User: The target is a lytic transglycosylase domain-containing protein from Enterobacterales: MFYFRVSALLPIFYLSVFLFSTQVHAFCFKEAGERYGVDPLLLIAIAQTESGLVPTATNINKKGTPKESIDIGLMQINSIWFGQLSNEWGITRKDLLNNPCQNVYVGAYILALNIKKNGVNWKSIGAYNAGFSDKTEAARIKYAKKVYNFYIQLLSKNRDIVIANASRGVLVK

The starting design is a 78-residue minibinder: MSISKEELLSSPKFQEFLKKVRKTAEKLEKLKENGGSPEEARAVVMEFFETSPKPYFELAMAIGEFLYKKYIESKRKR

Predicted structure:
């Protein structure tokens, strides 16, 4: 009976496809942090705050107004960046949605610009969401508080395990 | 925008903030002596930040982060 021979090969094939697929989903927090001199745990805390570690997250700001914008992916990259990303790096909106690693790299770059402008501090982190304007101080502090809570929580855990799990889309409990 | 050390130290609001820093450090020390969890220490640090006066929010975050890191380091060496 040849039916058992065919059936025995299917599980091996599905296992191979499954293992290959899981390798495609790395979220590059370690690599992006090293590239831009930013703590990977901080990038993870921002991603948790922005998207809950959901790589396909989208959000429309001020919908239906002239100031409408969209936030894309793990790090919620705002559409104000799309022109620069396309012109300088060839990065499209589709890339930001479908390439979580690249989304994290772009988010790390944006944070690094804030740090270069204002130093390594919680004002620079709050500015990731709200900018540096005096008019946005309350929003900047509110955002920094959310990131701070996640970041402090991550500091109590094994650093390498947190980074590895977050890069697979899972926070260590 | 420089403020003299003497003007800052004489500020009632800054003195209130310094009292909160000292009280938070004391709470964390007692918690360490009693075998408190990282979650309990995080709650102490978050309360410190949440109750700090607005002019000192960024400084409170920096101090709270430092105090928490010291707490976690001391737990790992036990």
């Amino acid at each position: 009976m040849f039916y058992f021979r065919v059936s025995a090969l299917l599980p091996i094939f599905y296992l191979s496809v499954f293992l290959f697929s899981t390798q495609v989903h790395a979220f590059c927090f370690k690599e992006a942090g090293e590239r831009y001199g930013v703590d990977p745990l901080l990038l993870i805390a921002i991603a948790q705050t922005e998207s809950g570690l959901v790589p396909t997250a989208t959000n429309i700001n001020k919908k239906g107004t002239p100031k409408e914008s969209i936030d894309i992916g793990l790090m919620q990259i705002n559409s104000i960046w799309f022109g620069q990303l396309s012109n300088e790096w060839g990065i499209t909106r589709k890339d930001l949605l479908n390439n979580p690693c690249q989304n994290v790299y772009v988010g790390a770059y944006i944070l690094a610009l804030n740090i270069k402008k204002n130093g390594v501090n919680w004002k620079s982190i709050g500015a990731y969401n709200a900018g540096f304007s005096d008019k946005t101080e309350a929003a900047r502090i509110k955002y920094a508080k959310k990131v701070y809570n996640f970041y402090i929580q991550l500091l109590s855990k094994n650093r390498d395990i947190v980074i590895a799990n977050a890069s697979r889309g899972v926070l260590v409990k | 925008m420089s403020i003299s050390k003497e003007e800052l130290l004489s500020s009632p609001k800054f003195q209130e903030f310094l009292k909160k820093v000292r009280k938070t450090a004391e709470k964390l020390e007692k918690l360490k002596e009693n075998g408190g969890s990282p979650e309990e220490a995080r709650a102490v640090v978050m309360e410190f930040f949440e109750t700090s006066p607005k002019p000192y929010f960024e400084l409170a975050m920096a101090i709270g982060e430092f105090l928490y890191k010291k707490y976690i380091e001391s737990k790992r060496k036990r």

Where do they meet?

Expert: Binder helices 3 and 4 lie against a mostly helical site. The target offers nonpolar surface at Trp122, Ile141, Ala144, Tyr148, Tyr151, Ile152 and Leu155, positive charges at Lys123 and Lys145, and polar groups at Asn149, Gln153 and Ser156. All structures and binding changes here are computed, and none has been checked by experiment.

User: Taking the start as the incumbent, the design to beat, what does Met61Gln do?

Expert: It is predicted to be strongly deleterious. Met61, on binder helix 4, nestles among the target's Trp122, Ala144, Lys145 and Tyr148, and with glutamine no reliable binding arrangement emerges. The side chains are similar in length, so the likely trouble is a polar amide in largely nonpolar surroundings.

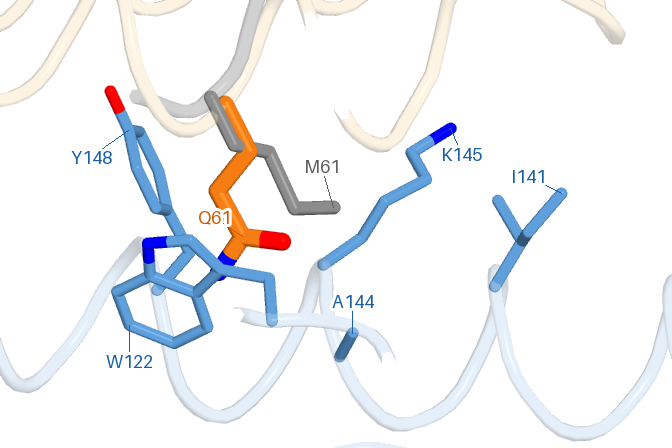
Met61Gln overlaid on the incumbent's pose, with the old side chain gray, the new one orange, and target Trp122, Ile141, Ala144, Lys145 and Tyr148 blue. The close-ups each come from a single predicted structure, whose polar contacts are dashed; the discussion ignores those that don't recur across predictions.

User: What about Met46Asn, on helix 3?

Expert: The prediction is again strongly deleterious. Methionine rests against the target's Tyr148 and Asn149, whereas the variant cannot be placed with confidence. Asparagine is shorter and more polar, and probably covers that surface poorly.

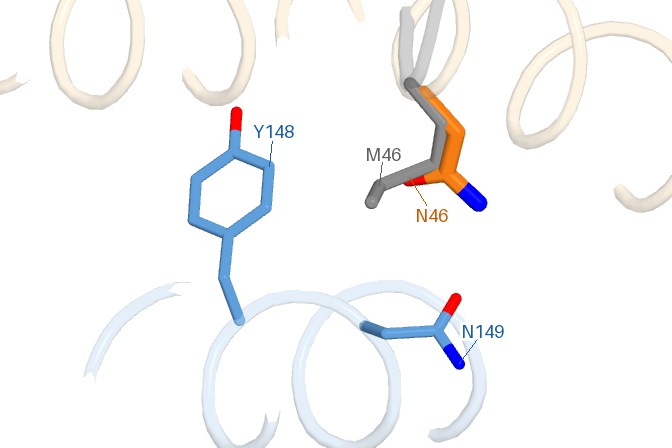
Met46Asn overlaid on the incumbent's pose, beside target Tyr148 and Asn149.

User: And Glu58Lys?

Expert: A large deleterious effect is predicted. Glu58, on helix 4, lies against the target's Lys123, and reversing its charge leaves the binder's position uncertain. Repulsion between the lysines is plausible, as is the loss of a useful glutamate contact.

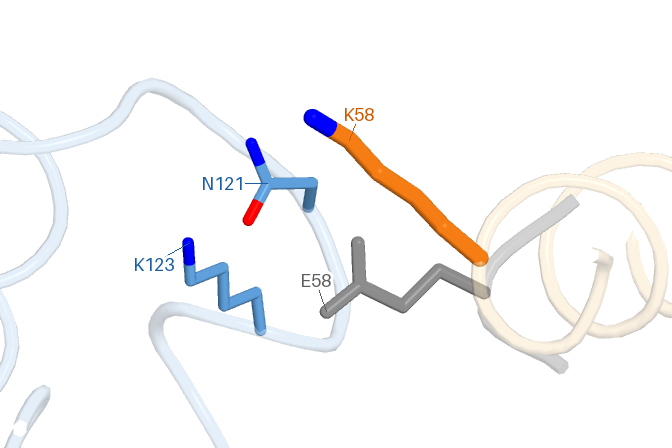
Glu58Lys with target Asn121 and Lys123.

User: How does Phe49Val fare?

Expert: It is predicted to be beneficial and becomes the incumbent. Phenylalanine at this helix 3 position leans on the target's Lys145, while valine meets Tyr148. A compact nonpolar group may fit between the helices more easily than a ring.

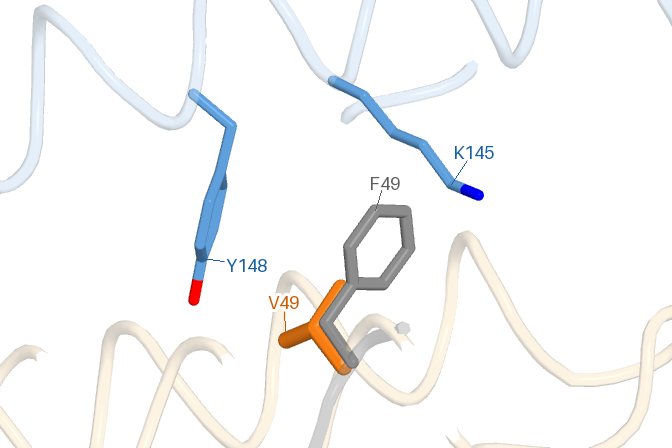
Phe49Val with target Lys145 and Tyr148.

User: With Val49 in place, what does Glu50Lys do?

Expert: This replacement is predicted to be strongly deleterious. Glu50, on helix 3, forms a salt bridge with the target's Lys145, and the variant yields no dependable model of the complex. Exchanging attraction for repulsion is the likely cause.

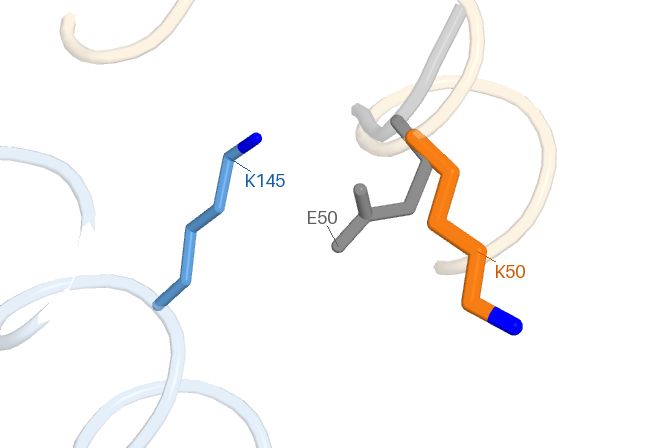
Glu50Lys overlaid on the incumbent's pose, beside target Lys145.

User: What happens with Met46Ile?

Expert: The predicted effect is neutral, so methionine stays. Isoleucine only grazes the target's Asn149 and gives up Tyr148. Elsewhere, binder Glu58 reaches target Ile141, while binder Pro38 leaves target Ser156 and the Met61 backbone loses its hydrogen bond to Tyr148. Set beside asparagine, this suggests that nonpolar character matters more at position 46 than exact shape.

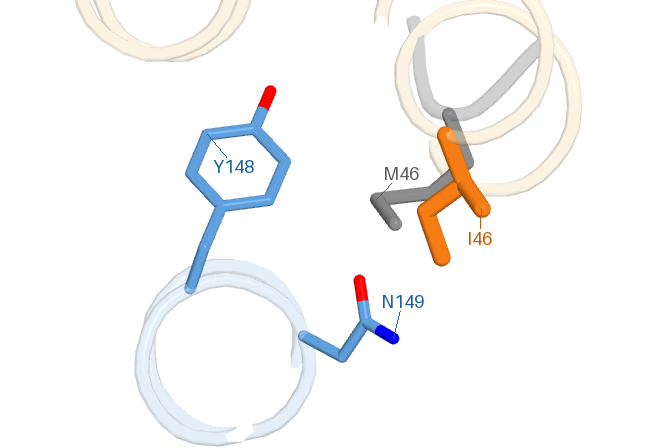
Met46Ile with target Tyr148 and Asn149.

User: And Arg42Ala?

Expert: It is predicted to be neutral, leaving the incumbent unchanged. Arginine on helix 3 lies across the target's Ile152 and Gln153, while alanine just brushes Ile152. The long side chain apparently brings little net benefit here.

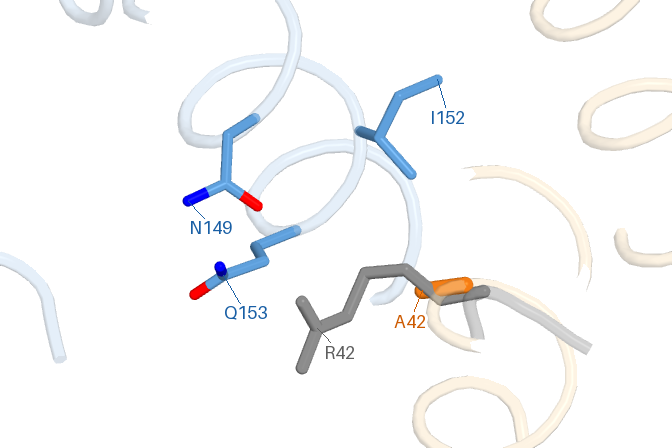
Arg42Ala with target Asn149, Ile152 and Gln153.

User: What about Phe57Glu together with Tyr68Phe?

Expert: The pair is predicted to be beneficial, and both helix 4 replacements are carried forward. Glu57 keeps the contact with target Ile141, and Phe68 adds target Ser156 to the tyrosine's contacts with Ile152 and Leu155. Binder Glu50 loses its salt bridge. An extra negative charge may suit the site's lysines, and a ring without a hydroxyl may be easier to bury, but neither replacement can be credited separately.

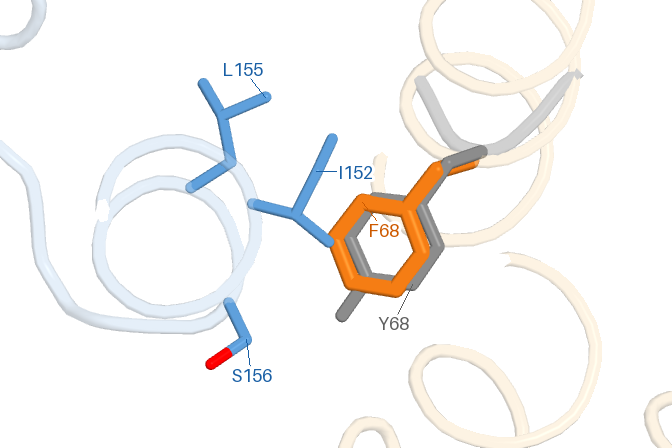
Tyr68Phe with target Ile152, Leu155 and Ser156.

User: What does Glu65Phe do?

Expert: A beneficial effect is predicted, making this the incumbent. Glutamate on helix 4 hydrogen-bonds to the target's Trp122 and touches Tyr151. Phenylalanine gives up that bond but spreads over Trp122, Tyr148, Tyr151, Ile152 and Leu155, keeping the backbone hydrogen bond to Tyr148. This nonpolar patch probably suits a ring better than a charge. Meanwhile, binder Met46 reaches target Ile152 and the Glu50 salt bridge returns, though binder Phe68 and Lys69 part from target Leu155.

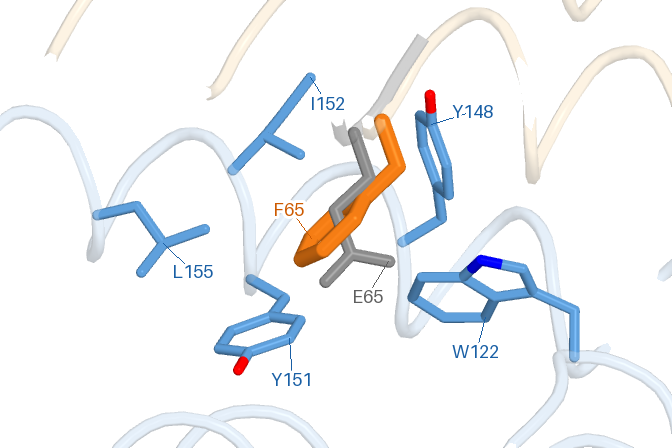
Glu65Phe with target Trp122, Tyr148, Tyr151, Ile152 and Leu155.

User: How about Val45Ile with Met46Gln?

Expert: This variant is predicted to be deleterious and is set aside. On helix 3, Ile45 touches the target's Tyr148 as valine does, but Gln46 keeps only Ile152, losing Tyr148 and Asn149. Binder Arg42 loses its hydrogen bond to target Asn149, and binder Val49 and Glu50 lose their respective packing and salt bridge with Lys145. That fits a nonpolar preference at position 46, although the bulkier Ile45 could share the blame.

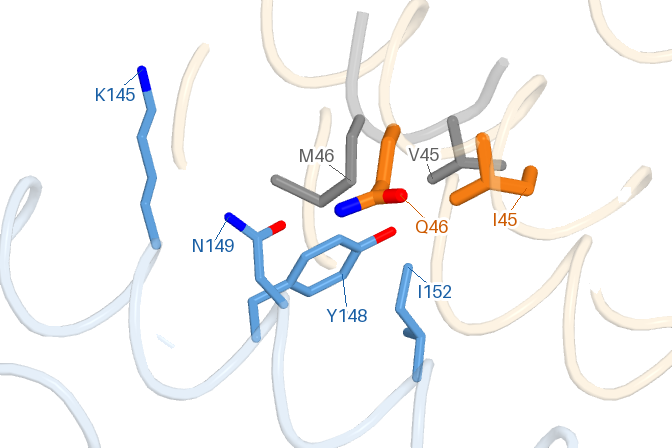
Val45Ile and Met46Gln with target Lys145, Tyr148, Asn149 and Ile152.

User: And Glu50Asp with Phe65Trp?

Expert: Together they are predicted to be strongly deleterious. The shorter Asp50 hardly reaches the target's Lys145, and the salt bridge goes. Trp65 still meets target Tyr151 and Ile152 but no longer packs against Trp122, Tyr148 or Leu155. Binder Phe68 regains Leu155, while Met46 loses Ile152. Both replacements preserve chemical class, so size and fit are the likely issue, though their effects cannot be separated.

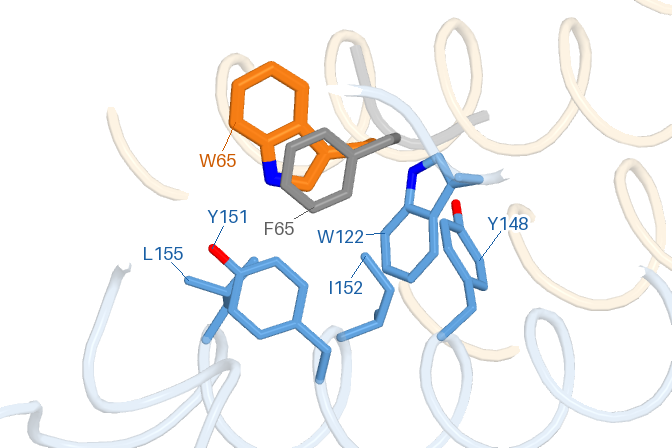
Phe65Trp with target Trp122, Tyr148, Tyr151, Ile152 and Leu155.

User: What is the outcome of Glu58Ala?

Expert: The prediction is strongly deleterious. Alanine loses the target's Lys123 and finds no lasting partner, the binder shifts, and its Phe65 comes away from target Trp122. Since alanine and lysine both fare badly, repulsion alone is not enough to explain this position. Glutamate probably helps hold helix 4 in place.

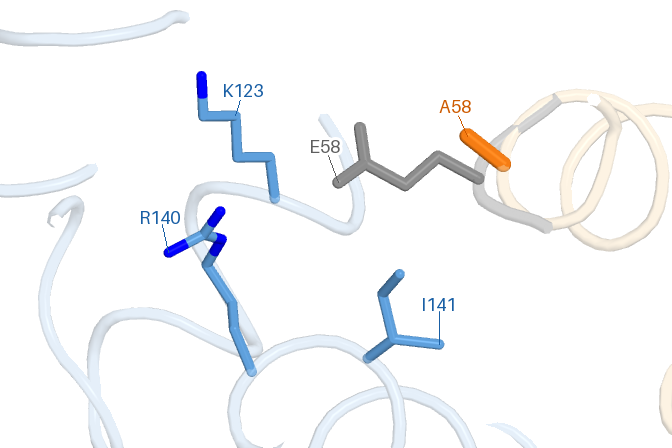
Glu58Ala with target Lys123, Arg140 and Ile141.

User: What does Arg42Ala do on the present incumbent?

Expert: Here it is predicted to be beneficial, and it is kept. Arginine's hydrogen bond to target Asn149 and its packing against Ile152 and Gln153 give way to faint contacts with Ile152 and Ser156. Binder Met46 gains Gln153, the Val45 backbone hydrogen-bonds to target Tyr148, and Glu58 bonds to the backbone of target Lys123. Val45 and Met46 stop packing against Tyr148, and the Glu50 salt bridge is lost. Alanine may let the interface resettle, and its earlier neutral result suggests that this depends on the replacements adopted in between.

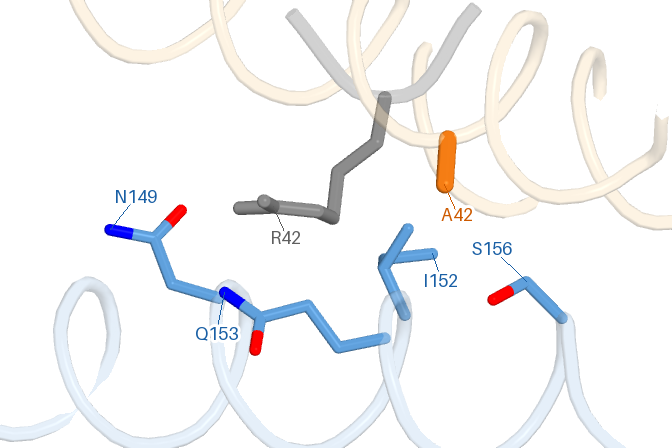
Arg42Ala with target Asn149, Ile152, Gln153 and Ser156.

User: What about Gly64Ser?

Expert: It comes out neutral in the prediction, so glycine stays. Glycine on helix 4 scarcely meets the target's Tyr148, whereas serine hydrogen-bonds to it, and binder Phe65 gains contact with target Ile152. However, the Val45 backbone loses its bond to Tyr148, so one bond may simply replace another.

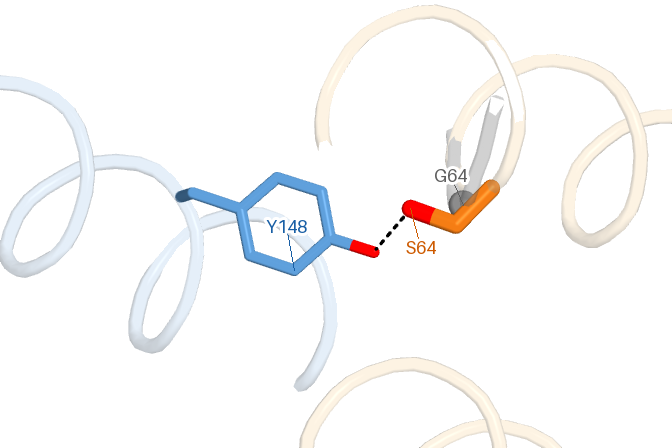
Gly64Ser with target Tyr148.

User: And Ala42Gly with Met61Tyr?

Expert: The combination is predicted to be strongly deleterious. Gly42 retains only a faint contact with target Ile152. Tyr61 still touches the target's Trp122, Lys145 and Tyr148 but loses Ala144, and its backbone hydrogen bond moves from Trp122 to Tyr148. Other contacts rearrange too: binder Lys54 gains a salt bridge with target Glu137, while binder Glu57 leaves Ile141. The ring may fit poorly, or glycine may loosen helix 3, and this variant cannot distinguish the two.

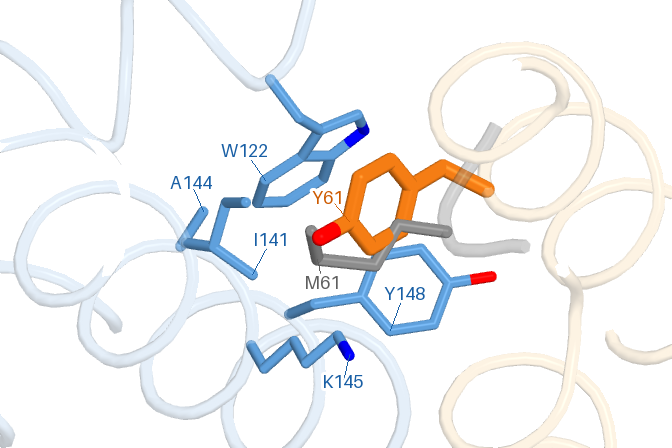
Met61Tyr with target Trp122, Ile141, Ala144, Lys145 and Tyr148.

User: Which design is best overall?

Expert: The one carrying Arg42Ala, Phe49Val, Phe57Glu, Glu65Phe and Tyr68Phe, a set predicted to be strongly beneficial relative to the start, with a confidently modelled interface: MSISKEELLSSPKFQEFLKKVRKTAEKLEKLKENGGSPEEAAAVVMEFVETSPKPYEELAMAIGFFLFKKYIESKRKR

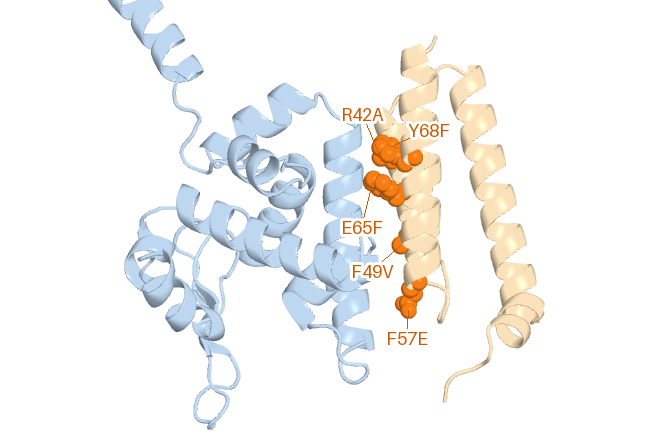
The final complex, with the target pale blue, the binder pale orange and side chains that differ from the start as orange spheres.

User: What does this target want from a binder?

Expert: The predictions favor a well-fitted nonpolar core. On binder helix 4, that means methionine at 61 against target Trp122, Ala144, Lys145 and Tyr148, and phenylalanine at 65 against Trp122, Tyr151 and Leu155. Phenylalanine at 68 covers Ile152, Leu155 and Ser156. On helix 3, they favor compact valine at 49, a nonpolar side chain at 46 beside Val45 and, in the final setting, alanine at 42.

Around that core, they favor binder glutamates facing the target's lysines, most clearly Glu58 at Lys123. Glu57 pairs with Lys145 in the final model, though it and Phe68 are supported only jointly. Glu50 looks worth keeping even though its salt bridge comes and goes.

The predictions disfavor lysine at binder positions 50 and 58, alanine at 58, and polar amides at 46 and 61. Larger rings at 61 or 65 and a shorter acid at 50 also look risky, although that evidence comes only from paired replacements.